# Side-chain recognition at a mixed surface of ribonuclease P protein component 2

A surface that combines exposed hydrocarbon with charged side chains and free backbone groups poses a chemical problem: a partner must cover the nonpolar parts without depriving the polar ones of hydrogen bonds. Ribonuclease P protein component 2 from Pyrococcus furiosus presented such a site, assembled from helices, strands and loops, to a three-helix minibinder of 68 residues.

Target sequence: MSERPKTLPPTLRDKKRYIAFKVISENQFNKDEIKEAIWNACLRTLGELGTAKAKPWLIKFDETTQTGIIRCDRNHVYDVIFSLTLVSDINGNKAIIKVLGVSGTIKRLKRKFLSQFGWR

Starting binder sequence: SLEYLIRGFRRLVERAASKIKDPGLARDLRTAAENFIDAIRNESPEAPAKLDRLQSVMIRVIVYFLNQ

A model of the two together, with the target as the first chain:
Amino acid sequence: MSERPKTLPPTLRDKKRYIAFKVISENQFNKDEIKEAIWNACLRTLGELGTAKAKPWLIKFDETTQTGIIRCDRNHVYDVIFSLTLVSDINGNKAIIKVLGVSGTIKRLKRKFLSQFGWR
Amino acid sequence: SLEYLIRGFRRLVERAASKIKDPGLARDLRTAAENFIDAIRNESPEAPAKLDRLQSVMIRVIVYFLNQ
Repeated sequence: MSERPKTLPPTLRDKKRYIAFKVISENQFNKDEIKEAIWNACLRTLGELGTAKAKPWLIKFDETTQTGIIRCDRNHVYDVIFSLTLVSDINGNKAIIKVLGVSGTIKRLKRKFLSQFGWR
Repeated sequence: SLEYLIRGFRRLVERAASKIKDPGLARDLRTAAENFIDAIRNESPEAPAKLDRLQSVMIRVIVYFLNQ
């Protein structure tokens, strides 16, 4: 009569946050360039231990719209945002990484901050 | 710590602002950065708005440097 999922009970606590962003530059960057830029920005700002705690991870990047999603630890959202705000160039090209918003789920993040760029 | 991150952030803002020869833009960058820092320190509900303002000024700074 009843079914029990294997991993239900203690997973109610969300340990991650998602940051929507847009890269603003005269240059178009590919996903690998943005992945490296985000990682290096966090290393410069937070150091290796701080970056390991913040766990920044590029989930997806749309090269056409230059928009994407970063996942990070819920307790380090502003650490990552500080790091992104300090970016002024990517591979020698002037660039800004503009934070569009933060959410606890990718679904809400897309709806609120990325739908204008064609994300579903 | 937050104070360590703030100190580093201020240093980078000042490095950028010192290269701006437009005194209004340099002032706007410094002011927007300090307003954001104050909002984060005080746990202000205005922190998102202060971040939006800072990013708007940083776009102007990028355009300024691209036109040099």

Every structure here, like every rise, fall or tie in rank, was computed rather than measured. Each candidate was compared with the parent sequence, the best design up to that point.

In the starting model, binder helices 1 and 2 laid F9, L12, F36 and I40 over target Y78, F82 and L86. Helix 3 extended from target I81 and T85 across to K94, I96, K98 and V99.

## M to V at position 58

Substituting M to V at position 58 left the rank about the same, and the parent sequence was retained. The methionine, in helix 3, had rested against target T85. Valine is shorter and branched, but the candidate could not be placed reliably on the target, so contacts offered no explanation for the tie.

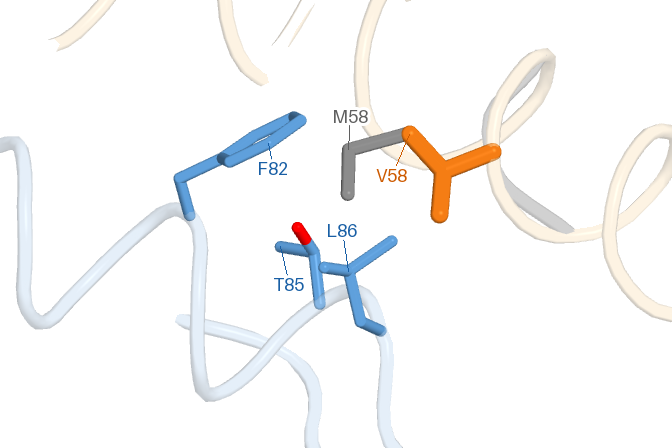
M to V at position 58 near target F82, T85 and L86, with the old binder overlaid on the new pose, the old side chain gray, the new one orange and target residues blue. Dashes in these pictures mark polar contacts in a single prediction; the description keeps to bonds found in a majority of the models.

## I to Y at position 62

With I to Y at position 62, the candidate ranked far higher and became the parent sequence. Isoleucine had touched target I96. Tyrosine kept that contact, lay against target K94 and formed a hydrogen bond to the backbone of target E26. It probably suited this border between strand and loops because its ring could cover hydrocarbon while its hydroxyl reached a polar partner.

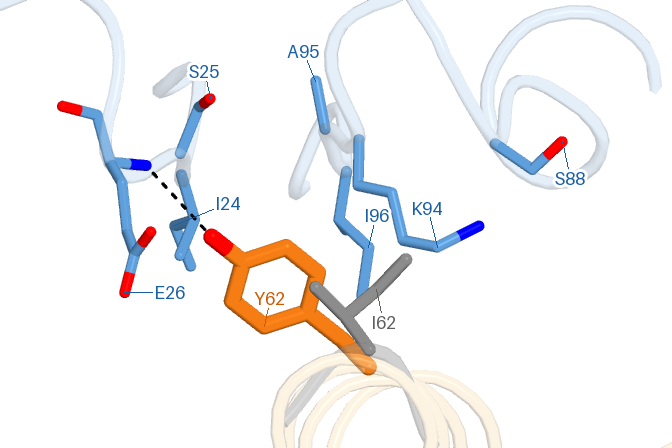
I to Y at position 62 among target residues including E26, K94 and I96.

## Y to A at position 62

The substitution Y to A at position 62 ranked lower, so tyrosine stayed. The binder adopted a different pose, in which alanine met target L86 in place of E26, K94 and I96. A methyl group offers neither the reach nor the hydroxyl of tyrosine, and the shift suggested that binder Y62 helped to position helix 3.

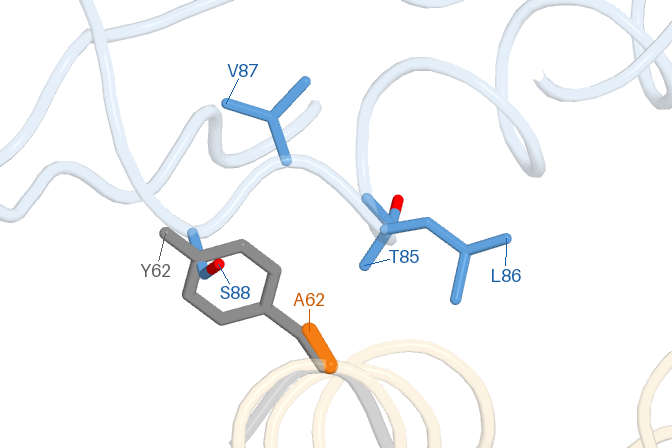
Y to A at position 62 beside target T85, L86, V87 and S88, with the old binder overlaid on the new pose.

## L to M at position 51

Changing L to M at position 51 lowered the rank, and leucine was kept. Both side chains sat against target I81 and V99 from helix 3. Elsewhere, binder V13, F36 and A47 gained contacts with target L86, I81 and Y78, respectively. However, binder L12 left target L86, and binder Q55 lost its packing and backbone hydrogen bond with target V99. The longer, more flexible methionine may have unsettled the surrounding fit.

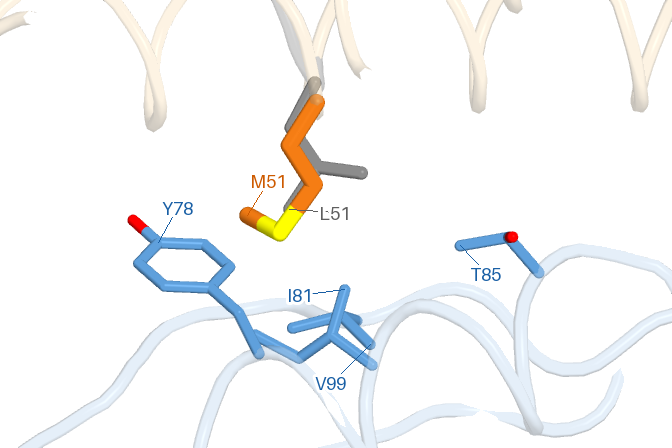
L to M at position 51 with target Y78, I81, T85 and V99.

## I to V at position 40, Q to R at position 55, Y to V at position 62

A candidate combining I to V at position 40, Q to R at position 55 and Y to V at position 62 ranked far lower and was dropped. In the parent sequence, I40 had covered target Y78 and F82, Q55 had engaged target K98 and V99, and Y62 had bonded to the target's E26 backbone. No dependable pose emerged. Losing tyrosine plausibly contributed, but this comparison could not separate the substitutions.

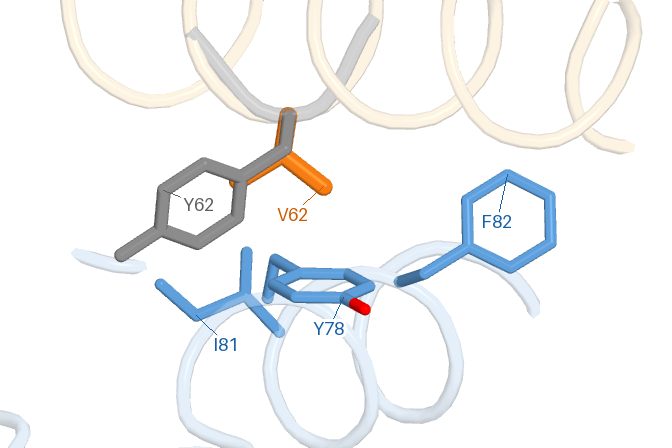
Y to V at position 62, drawn with target Y78, I81 and F82 and the old binder overlaid on the new pose.

## I to V at position 40

On its own, I to V at position 40 ranked higher and was carried forward. Valine preserved the contacts of helix 2 with target Y78 and F82, while binder F36 gained target I81 and binder I37 gained target F82. Removing a single carbon may have let the helix settle more closely against this nonpolar patch.

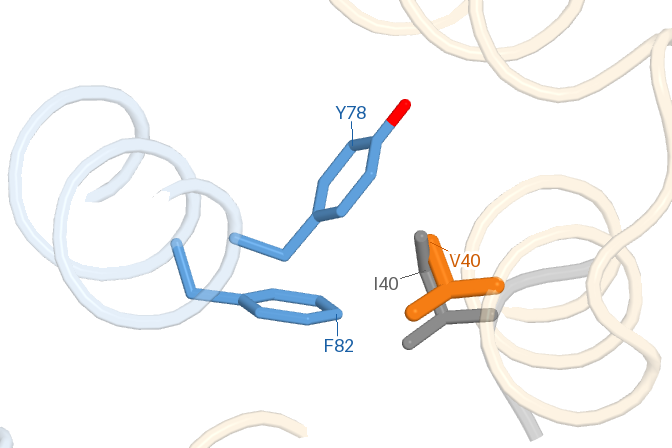
I to V at position 40 beside target Y78 and F82.

## L to W at position 5, Q to D at position 55, Y to Q at position 62

Together, L to W at position 5, Q to D at position 55 and Y to Q at position 62 ranked far lower, and none was kept. The pose changed. Where leucine had touched target D79 and F82, tryptophan met Y78 and hydrogen-bonded to D79. Binder D55 only grazed target I81, having left K98 and V99. Binder Q62 lay against target T85 and I96, exchanging the E26 bond for bonds to the backbone of L84, T85 and V87. New hydrogen bonds evidently did not guarantee a better overall fit.

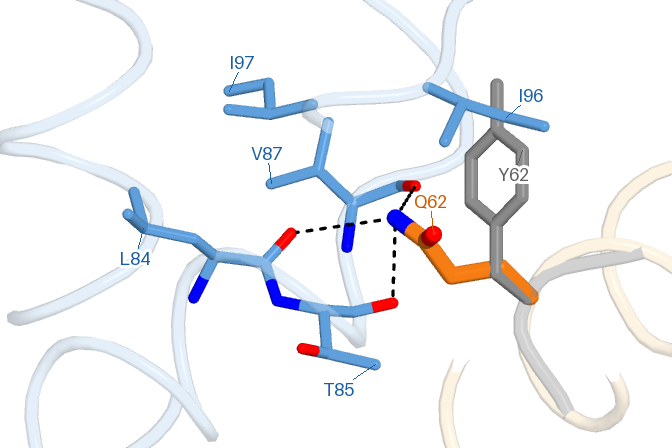
Y to Q at position 62 near target L84, T85, V87 and I96, with the old binder overlaid on the new pose.

## E to G at position 43

The rank was essentially unchanged by E to G at position 43, and the parent sequence stood. Neither residue made a lasting contact with the target from this binder loop, which probably explained the tolerance.

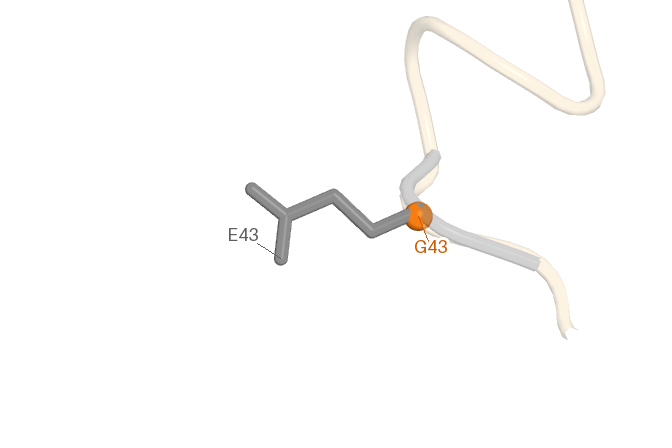
E to G at position 43, with no target residue near enough to be drawn.

## Q to R at position 55

Made alone, Q to R at position 55 ranked far lower and was discarded. Glutamine had lain against target K98 and V99, whereas the arginine candidate had no trustworthy placement. A longer, positive side chain beside the target lysine could have caused crowding or repulsion. This substitution may therefore also have contributed to the earlier decline of the combination containing it.

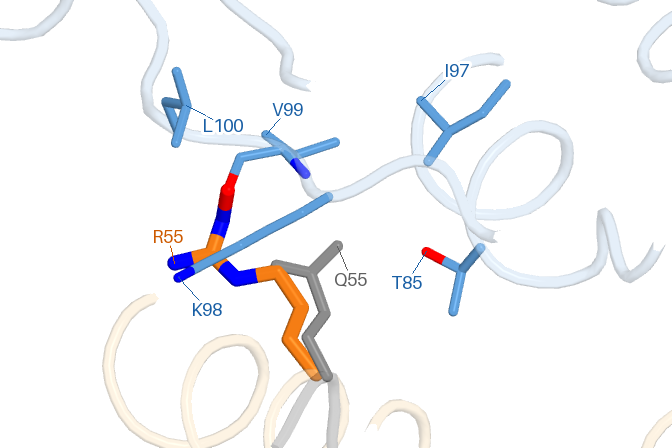
Q to R at position 55 with target residues including I97, K98 and V99.

## Q to R at position 55, I to E at position 59, Y to V at position 62

The candidate bearing Q to R at position 55, I to E at position 59 and Y to V at position 62 ranked far lower and was set aside. The original helix 3 residues had spanned target I24, E26, K94, I96, K98 and V99, but the new pose was too uncertain to interpret. Because arginine alone had caused a large fall, the result said little about glutamate.

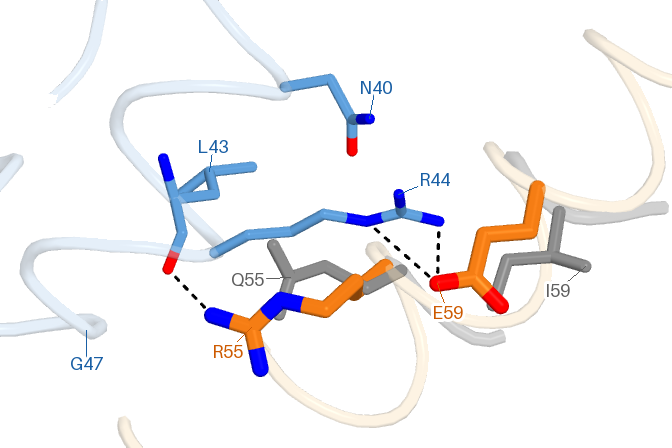
Q to R at position 55 and I to E at position 59, drawn with target N40, L43, R44 and G47 and the old binder overlaid on the new pose.

## F to W at position 9, Y to N at position 62, L to K at position 66

Combining F to W at position 9, Y to N at position 62 and L to K at position 66 gave a far lower rank, leaving the parent sequence in place. Binder F9 had covered target F82 and L86, while binder Y62 and L66 had both met target E26. The replacements could not be located with confidence. Added bulk, loss of the tyrosine ring and a new charge were all possible causes.

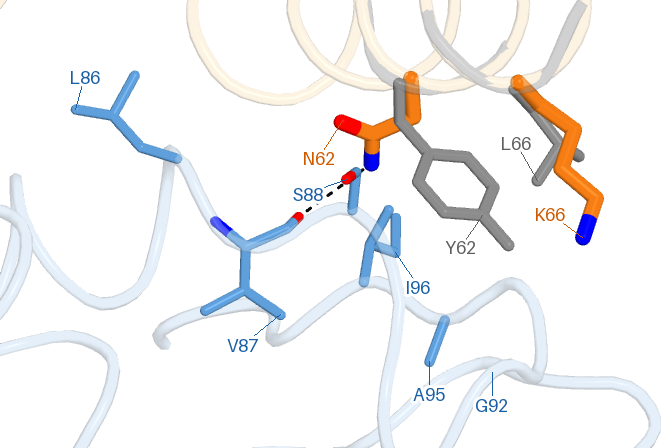
Y to N at position 62 and L to K at position 66 near target L86, S88 and I96, with the old binder overlaid on the new pose.

## L to A at position 5, A to R at position 16, I to E at position 59

With L to A at position 5, A to R at position 16 and I to E at position 59, the candidate ranked far higher, and all three entered the parent sequence. Binder A5 kept target D79 but gave up F82. At position 16, previously without a stable contact, arginine hydrogen-bonded to target S88 and the L86 backbone. Binder E59 retained isoleucine's contact with target I24, added I96 and formed a salt bridge with K98.

Binder Y4, I6 and L12 also gained target L46, F82 and R44, respectively, while binder M58 left target T85. New polar pairings and a closer seating of helix 1 may both have helped, although no substitution was isolated.

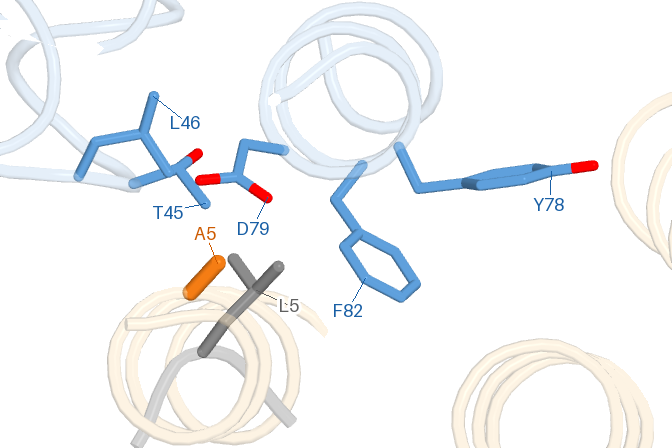
L to A at position 5 with target T45, L46, Y78, D79 and F82.

## R to L at position 16, P to K at position 23, Q to N at position 55

The set of R to L at position 16, P to K at position 23 and Q to N at position 55 ranked about level with the parent sequence and was not adopted. Leucine lost arginine's hydrogen bonds and merely brushed target L86 and S88. Position 23 made no persistent contact in either form. Asparagine kept the contact with target K98 and the bond to the V99 backbone, which Q55 made in this parent sequence. Binder Y4 gained a bond to the target's L46 backbone, and binder M58 met target L86 and I96 as binder L12 left L86. Gains and losses may have balanced.

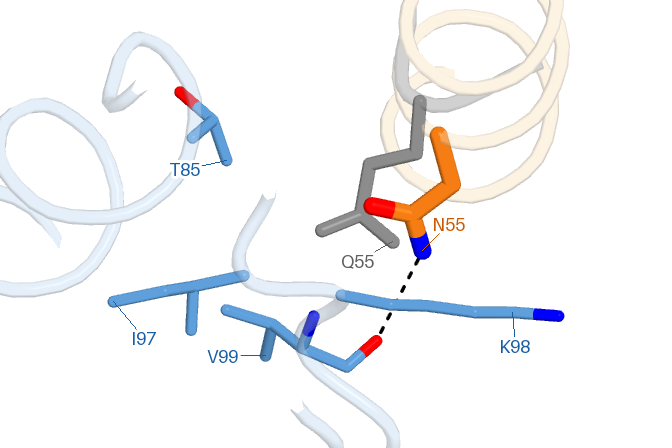
Q to N at position 55 beside target T85, I97, K98 and V99.

## Q to I at position 55

Substituting Q to I at position 55 made no appreciable difference to the rank, so glutamine remained. Isoleucine still rested on target K98 and V99, without the backbone hydrogen bond. Binder Y4 and V13 lost contact with target L46 and L86, respectively, and binder R16 lost its bond to target S88. Neither hydrogen bond appeared essential in this setting.

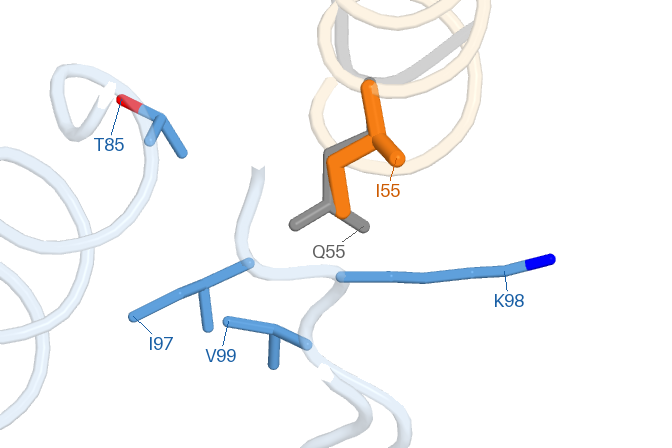
Q to I at position 55 beside target T85, I97, K98 and V99.

## The resulting binder

The best design ranked far higher than the start and had a confidently predicted interface. It carried L to A at position 5, A to R at position 16, I to V at position 40, I to E at position 59 and I to Y at position 62.

Final binder sequence: SLEYAIRGFRRLVERRASKIKDPGLARDLRTAAENFIDAVRNESPEAPAKLDRLQSVMERVYVYFLNQ

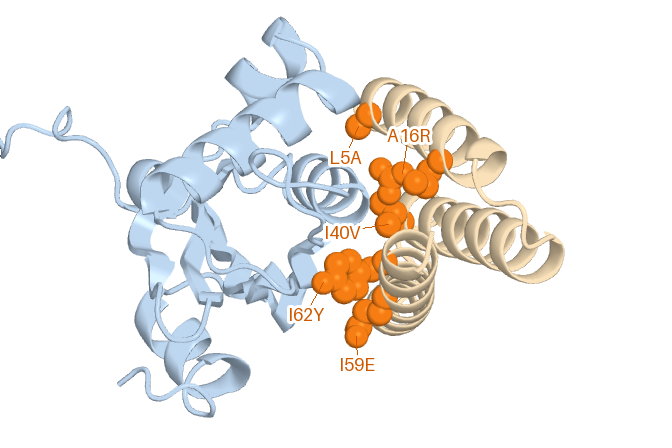
The whole final complex, with the target pale blue, the binder pale orange and side chains that differ from the start as orange spheres.

## What the predictions favored

The predictions favored a nonpolar center over target Y78, I81, F82 and L86, supplied largely by binder F9, L12, F36, V40 and L51. Fit seemed to matter more than size, since valine outranked isoleucine at position 40 and leucine outranked methionine at position 51.

At the rim, the clearest preference was for tyrosine at binder position 62, spanning target K94, I96 and the E26 backbone. A small residue at position 5, arginine at position 16 and glutamate at position 59, opposite target K98, were favored as a group, although the arginine was replaceable in one combination. Position 55 accepted glutamine, isoleucine and, alongside other substitutions, asparagine, suggesting a preference for an uncharged side chain of moderate size. The predictions argued most clearly against arginine at position 55 and against giving up the tyrosine at position 62.